User: The target is the ADP-ribose pyrophosphatase YjhB, a NUDIX enzyme from Novosphingobium.

Target sequence: MRLAWLRRFRATVYGCRIIALDEDGRVLLLRQTYGRDCWLAPGGGMRSGEDALETSRRELAEETNCTLVDARLVEELVEDYHGLKNVVQVVVGRVQGAAVADRREVREVAWFDRDALPDALGSMIHEGLERWIATWESGGG

Starting nanobody, numbered sequentially: QVQLQESGGGLVQPGGSLRLSCAASGTGKSLPAMGWYRQAPGKERELVASIFVAGLEKYAESVEGRFTISRDNVKNTLYLQMNSLKPEDTAMYYCRDQRTNSWGQGTQVTVSS

A model of the two together, with the target as the first chain:
């Protein structure tokens, strides 16, 4: 019922994906308590009244108990999925605090060296990671 | 470092119109993911309208149908067309660049009879 309504109106879904870095340039990834057995970048859906930076700060804190600082939007990906327009906003930032899984929806969090990324990694991260970090580094004031 | 300068604010009667401009200078000519925010006295800053890199637009419920965000990448300028203004729209209006996480200094809009 609800999916049929969304397809008829061609609704747009907005979300973020967070490339969260430590001081050594490692990237924070997580595994969820269910679903595919792969590593993922933190992220989630945008709430009313948020832009990508606010969404990213909130999602990182909720999933990993970390504070995202120096955050910048580096890329926006738009795709048509089953009649829905899916907008994914990629945000890069630095992490303050120790990363801890929330243990409800996030099973595990871990830091990965960028030259030793896990085999079971989402393809979007593998393809874009170095480009996004380079954009973030060049966009700093 | 991008620098943002708002203009176009002023005093207007209820029902009137204003067009705000945000001129960007500094590191580039493009205006990806930009937005307009406002802050009324004693209130928290709120998102008014945003425009995504792909040109998609998002509006606060309180202004939808009355305000229109747009950009001109040749002039490196973001606009907010505000129609059917109400006293509740009185606020300092700011533009923000999400790529650099930068804010302008603001322009005052006052709607009063």
């Amino acid at each position: 019922m609800r999916l049929a309504w969304l397809r008829r109106f061609r609704a747009t879904v907005y979300g973020c994906r967070i490339i969260a870095l430590d001081e050594d340039g490692r990237v924070l990834l997580l595994r969820q308590t269910y679903g595919r057995d792969c590593w993922l970048a933190p992220g989630g859906g945008m709430r009313s009244g948020e832009d990508a930076l606010e969404t990213s700060r909130r999602e990182l804190a909720e999933e990993t108990n970390c504070t995202l600082v120096d955050a910048r939007l580096v890329e926006e990906l738009v795709e048509d999925y089953h009649g829905l327009k899916n907008v994914v906003q990629v945000v890069v930032g630095r992490v303050q605090g120790a990363a801890v899984a929330d243990r409800r929806e996030v099973r595990e969090v871990a830091w990965f060296d960028r030259d030793a990324l896990p085999d079971a990694l989402g393809s979007m991260i593998h393809e874009g990671l170095e480009r996004w970090i380079a954009t973030w580094e060049s966009g700093g004031g | 470092q991008v620098q943002l300068q708002e203009s176009g604010g002023g005093l207007v009667q209820p029902g009137g119109s204003l067009r705000l401009s945000c001129a960007a200078s500094g590191t580039g000519k493009s205006l990806p993911a930009m937005g307009w925010y406002r802050q009324a006295p004693g209130k928290e800053r709120e998102l008014v309208a945003s425009i995504f890199v792909a040109g998609l637009e998002k509006y606060a419920e309180s202004v939808e149908g009355r305000f229109t965000i747009s950009r001109d990448n040749v002039k490196n300028t973001l606009y907010l067309q505000m129609n059917s203004l109400k006293p509740e729209d009185t606020a300092m209006y700011y533009c923000r660049d999400q790529r650099t996480n930068s804010w302008g200094q603001g322009t005052q809009v006052t709607v009063s009879s």

Model: Every structure and binding outcome here is a computed prediction, not a measurement.

User: What does F to L at position 52 do, in the binder's CDR2?

Model: F52 rests against target Y14, E76 and Q89. The variant is predicted to bind far worse, with no reliable pose. Leucine may fit this strand surface poorly.

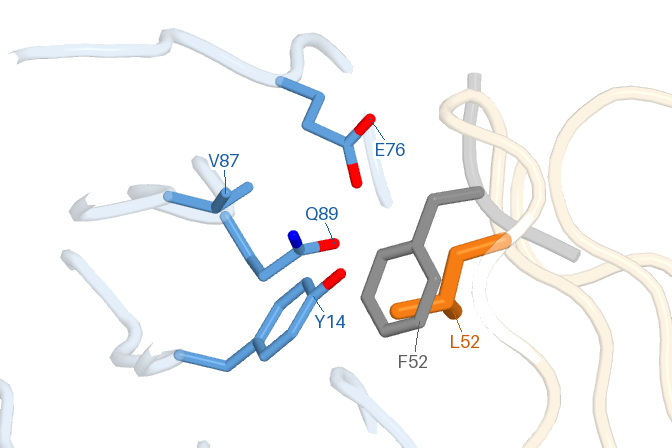
F to L at position 52, with the old side chain gray, the new orange, and target Y14, E76, V87 and Q89 blue. These views use one predicted model apiece and draw its polar contacts as dashes; the discussion ignores those that don't recur across predictions.

User: And Q to F at position 98 with R to F at position 99, in CDR3?

Model: Q98 packs against target D51, L53 and L73 and hydrogen-bonds to the A52 and L73 backbones; R99 grazes R72 and L73. By the model, binding is much less likely. No dependable pose emerges, and either mutation could be responsible.

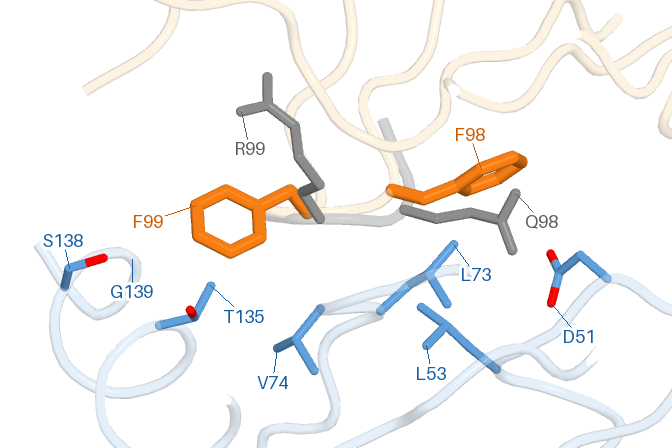
Phenylalanines at 98 and 99, near target D51, L53 and L73.

User: What about K to R at position 58?

Model: This CDR2 lysine hydrogen-bonds to the backbone of target E50. The variant is predicted to bind better and becomes the working design. R58 lies against target Y14 and M46, where its broad, flat guanidinium group probably packs better than lysine's tip.

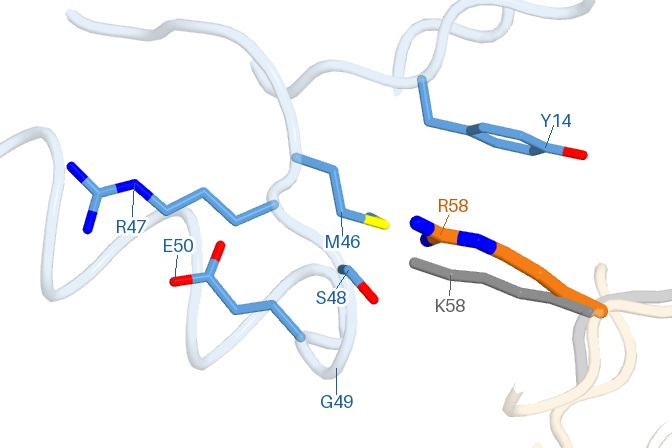
K to R at position 58, near target Y14, M46 and E50.

User: R to Y at position 96?

Model: R96, in CDR3, forms salt bridges with target D51 and E54 and touches L53. Predicted binding is far worse, with no trustworthy pose, probably because tyrosine brings no positive charge to this acidic patch.

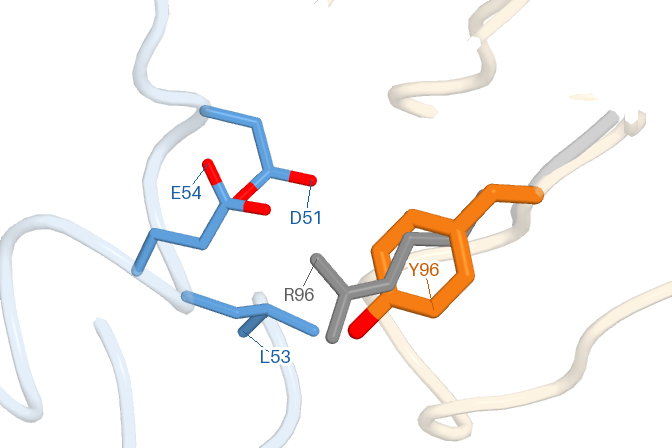
R to Y at position 96, laid onto the earlier pose beside target D51, L53 and E54.

User: Suppose F to R at position 52 comes with R to V at position 96?

Model: In the working design, F52 touches target Y14, E76, V87 and Q89, while R96 pairs with D51 and E54. The model finds binding much less likely and settles on no pose. Hydrophobic packing and salt bridges are both at stake, so the blame cannot be divided.

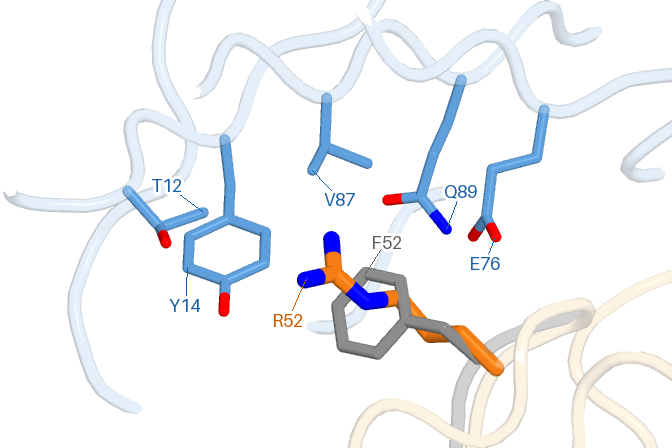
F to R at position 52, laid onto the earlier pose near target Y14, E76 and V87.

User: F to L at position 52 with R to K at position 99?

Model: F52 covers that same patch, and R99 only brushes target R72 and L73. This pair is predicted to bind far worse, without a credible pose. The leucine may suffice to explain it, given its earlier result alone.

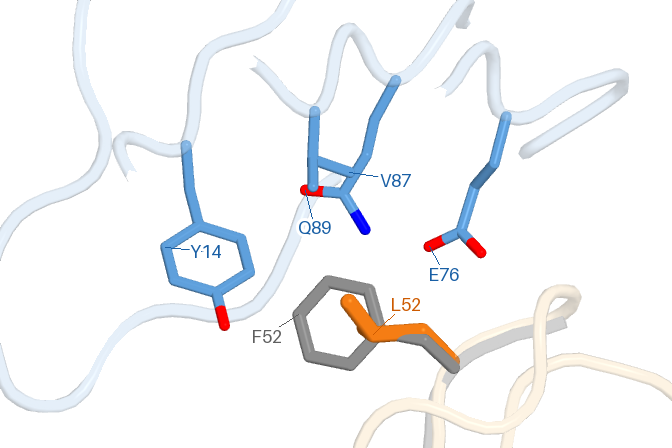
F to L at position 52, with target Y14, E76, V87 and Q89.

User: How does N to Y at position 101 fare?

Model: N101, in CDR3, touches target L53 and hydrogen-bonds to the A71 backbone. Binding is much less likely, by the model, and the pose is uncertain. A bulky ring probably cannot reproduce the small amide's bond.

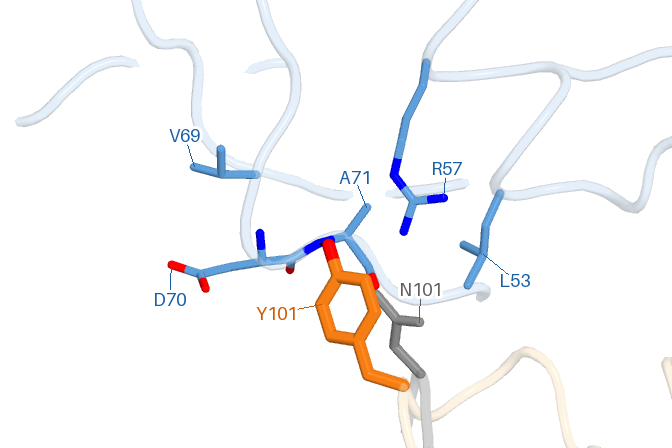
N to Y at position 101, near target L53, D70 and A71.

User: R to Q at position 96?

Model: The arginine bridges to target D51 and E54. With glutamine, the binder is predicted to bind far worse and finds no convincing pose. Polarity without charge seems insufficient here.

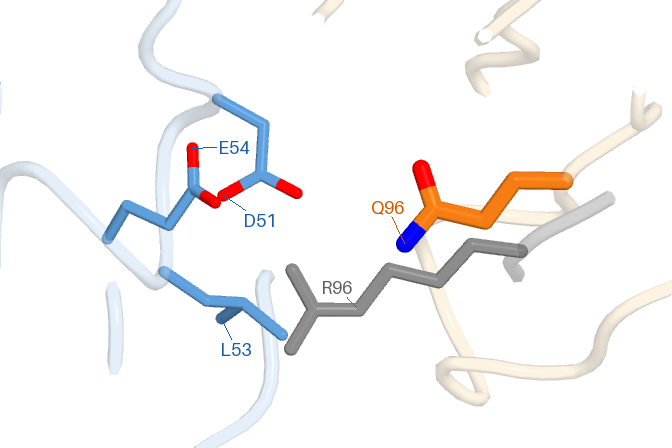
R to Q at position 96, with target D51, L53 and E54.

User: Q to K at position 98?

Model: Q98 nestles among target D51, A52, L53 and L73. The variant is far less likely to bind, by the model, and cannot be placed reliably. Despite the nearby acid, this niche may suit a neutral amide better than a charge.

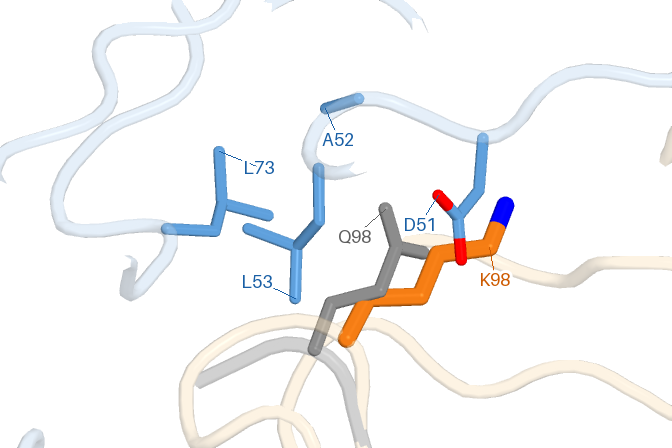
K replacing Q at position 98, laid onto the earlier pose near target D51, A52, L53 and L73.

User: Q to A at position 98 with R to P at position 99?

Model: Q98 supplies packing and hydrogen bonds around target A52 and L73, which R99 hardly reaches. Predicted binding is much worse, with no firm pose. Alanine removes packing and proline could distort the loop, but their effects are not separated.

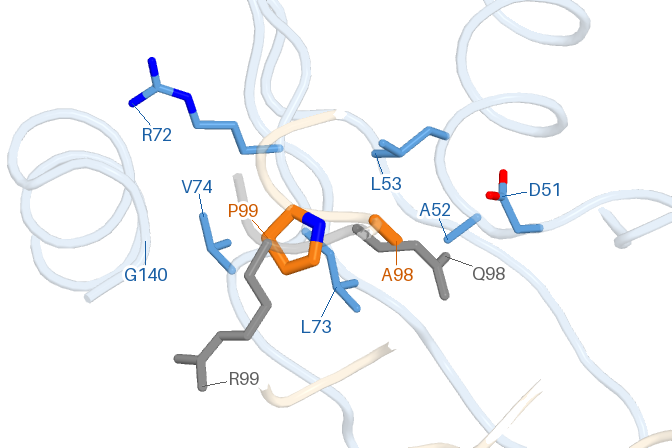
A98 and P99, laid onto the earlier pose near target D51, L53, R72 and L73.

User: A to L at position 54?

Model: The binder's A54, in CDR2, hydrogen-bonds through its backbone to target E76. Predicted binding is about the same, and the mutation is not kept. Leucine retains the bond and adds no contact, suggesting this side chain matters little.

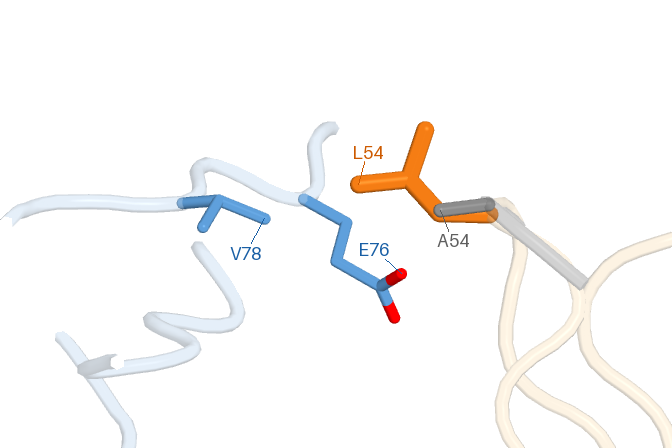
A to L at position 54, near target E76 and V78.

User: N to W at position 101?

Model: The asparagine contacts target L53 and the A71 backbone. This variant is predicted to bind far worse. W101 lies against target D70 and R72 instead. Binder R58 gains a hydrogen bond to the target's R47 backbone, but R96 loses its salt bridge to E54. As with tyrosine, bulk probably disrupts the fit.

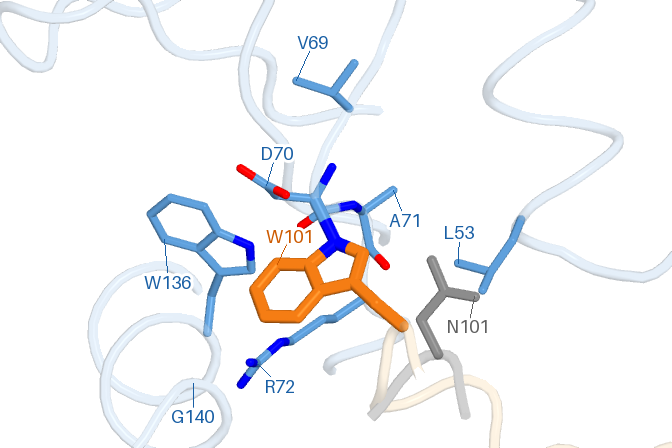
N to W at position 101, near target L53, D70, A71 and R72.

User: E to T at position 57 with T to A at position 100?

Model: Binder E57, in CDR2, has no steady target contact, and T100, in CDR3, skims target R72 and G139. By the model, the pair is more likely to bind, so both enter the working design. T57 makes no steady contact either, and A100 just grazes R72. The contacts explain little, and neither mutation can be credited alone.

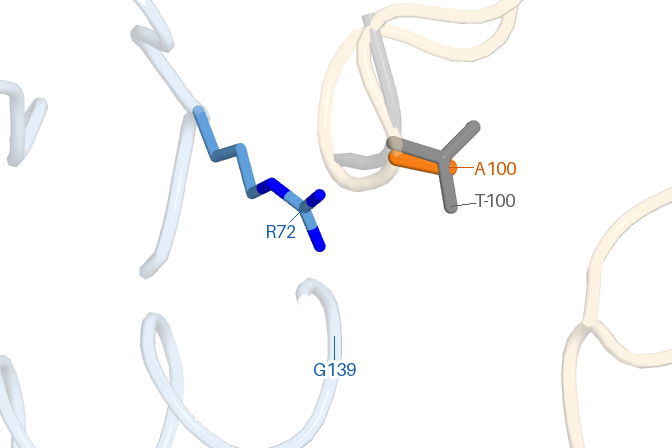
T to A at position 100, near target R72 and G139.

User: F to I at position 52?

Model: The ring touches target Y14, E76, V87 and Q89. Isoleucine is predicted to bind better and is carried forward. It packs against only E76 and V87. Binder R58 gains a hydrogen bond to the target's E50 backbone, while A54 loses its bond to E76 and Q98 its bond to A52. Branching close to the backbone may suit this site in a way leucine's shape does not, though leucine appears only in earlier backgrounds.

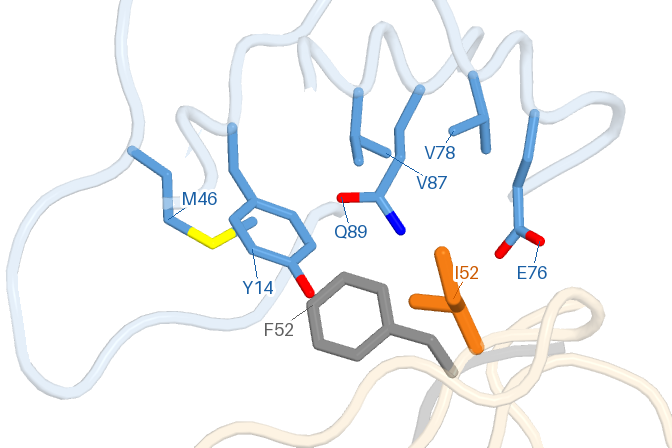
F to I at position 52, near target Y14, E76, V87 and Q89.

User: R to F at position 99 by itself?

Model: R99 lightly touches target R72, L73 and G139. The prediction is for far worse binding. Yet F99 packs against target V74, T135 and G139 and bonds through its backbone to R72, as A100 now does, and Q98 regains its bond to A52. These added contacts do not explain the decline.

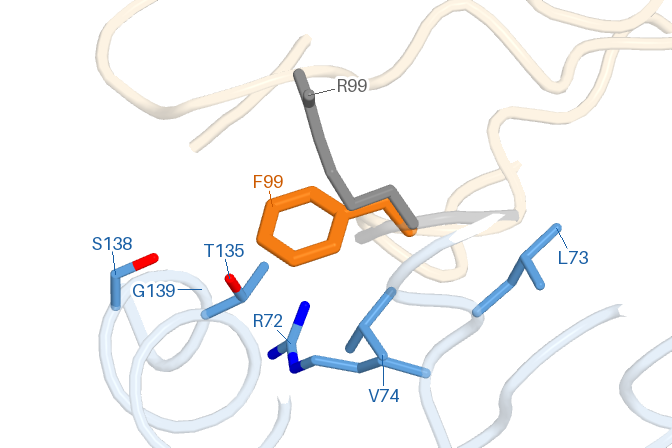
R to F at position 99, near target R72, V74, T135 and G139.

User: V to K at position 53?

Model: The binder's V53, in CDR2, packs against target E76 and hydrogen-bonds to it through the backbone. The model makes binding much less likely. K53 keeps the backbone bond but loses the packing and forms no salt bridge, although Q98 recovers its bond to target A52. Valine's compact fit probably matters more than an opposite charge.

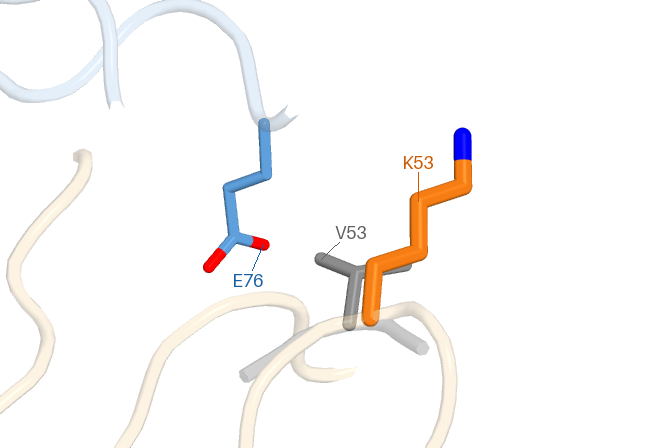
V to K at position 53, beside target E76.

User: And V to R at position 53?

Model: Valine provides that packing and backbone bond at target E76. Arginine is predicted to bind worse, though less severely than lysine. Again the backbone bond survives, the packing disappears and Q98 bonds to target A52; binder R96 also loses its salt bridge to E54. A long, charged side chain seems a poor substitute.

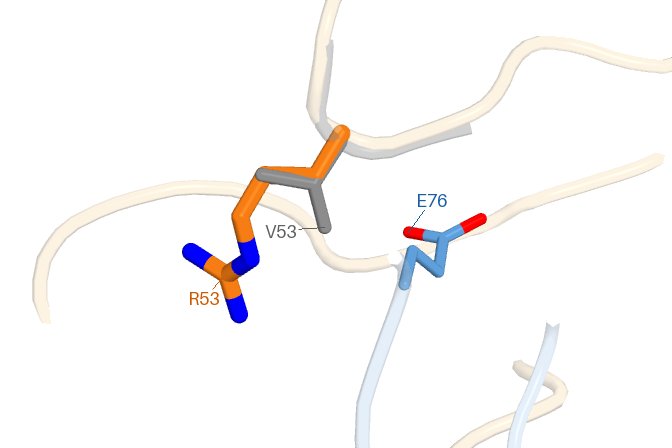
V to R at position 53, beside target E76.

User: Which design is best overall, and what does this target want?

Model: The best carries F to I at position 52, E to T at position 57, K to R at position 58 and T to A at position 100. It is predicted to bind far better than the start, with a confidently modelled interface.

Final sequence: QVQLQESGGGLVQPGGSLRLSCAASGTGKSLPAMGWYRQAPGKERELVASIIVAGLTRYAESVEGRFTISRDNVKNTLYLQMNSLKPEDTAMYYCRDQRANSWGQGTQVTVSS

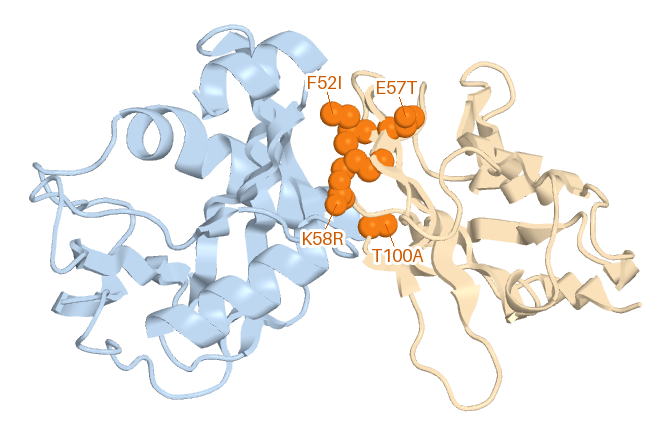
The final complex, with the target pale blue, the binder pale orange and the changed side chains as orange spheres.

In CDR2, the predictions favor compact, branched hydrophobic residues: I52 against target E76 and V87, and V53 against E76. They also favor arginine at 58, lying on target Y14 and M46 and bonding to the E50 backbone. In CDR3, they favor positively charged R96 for target D51 and E54, and neutral amides at Q98, against D51 and L73, and N101, against L53 and A71.

Binder Y37, L47 and L56 contact target D51, G49 and K85 respectively, but go untested. Position 54 tolerates leucine, and T57 and A100 are supported only as a pair. The predictions disfavor leucine at 52, long basic residues at 53, loss of charge at 96, lysine at 98, and aromatic rings at 99 or 101, even where a ring adds contacts.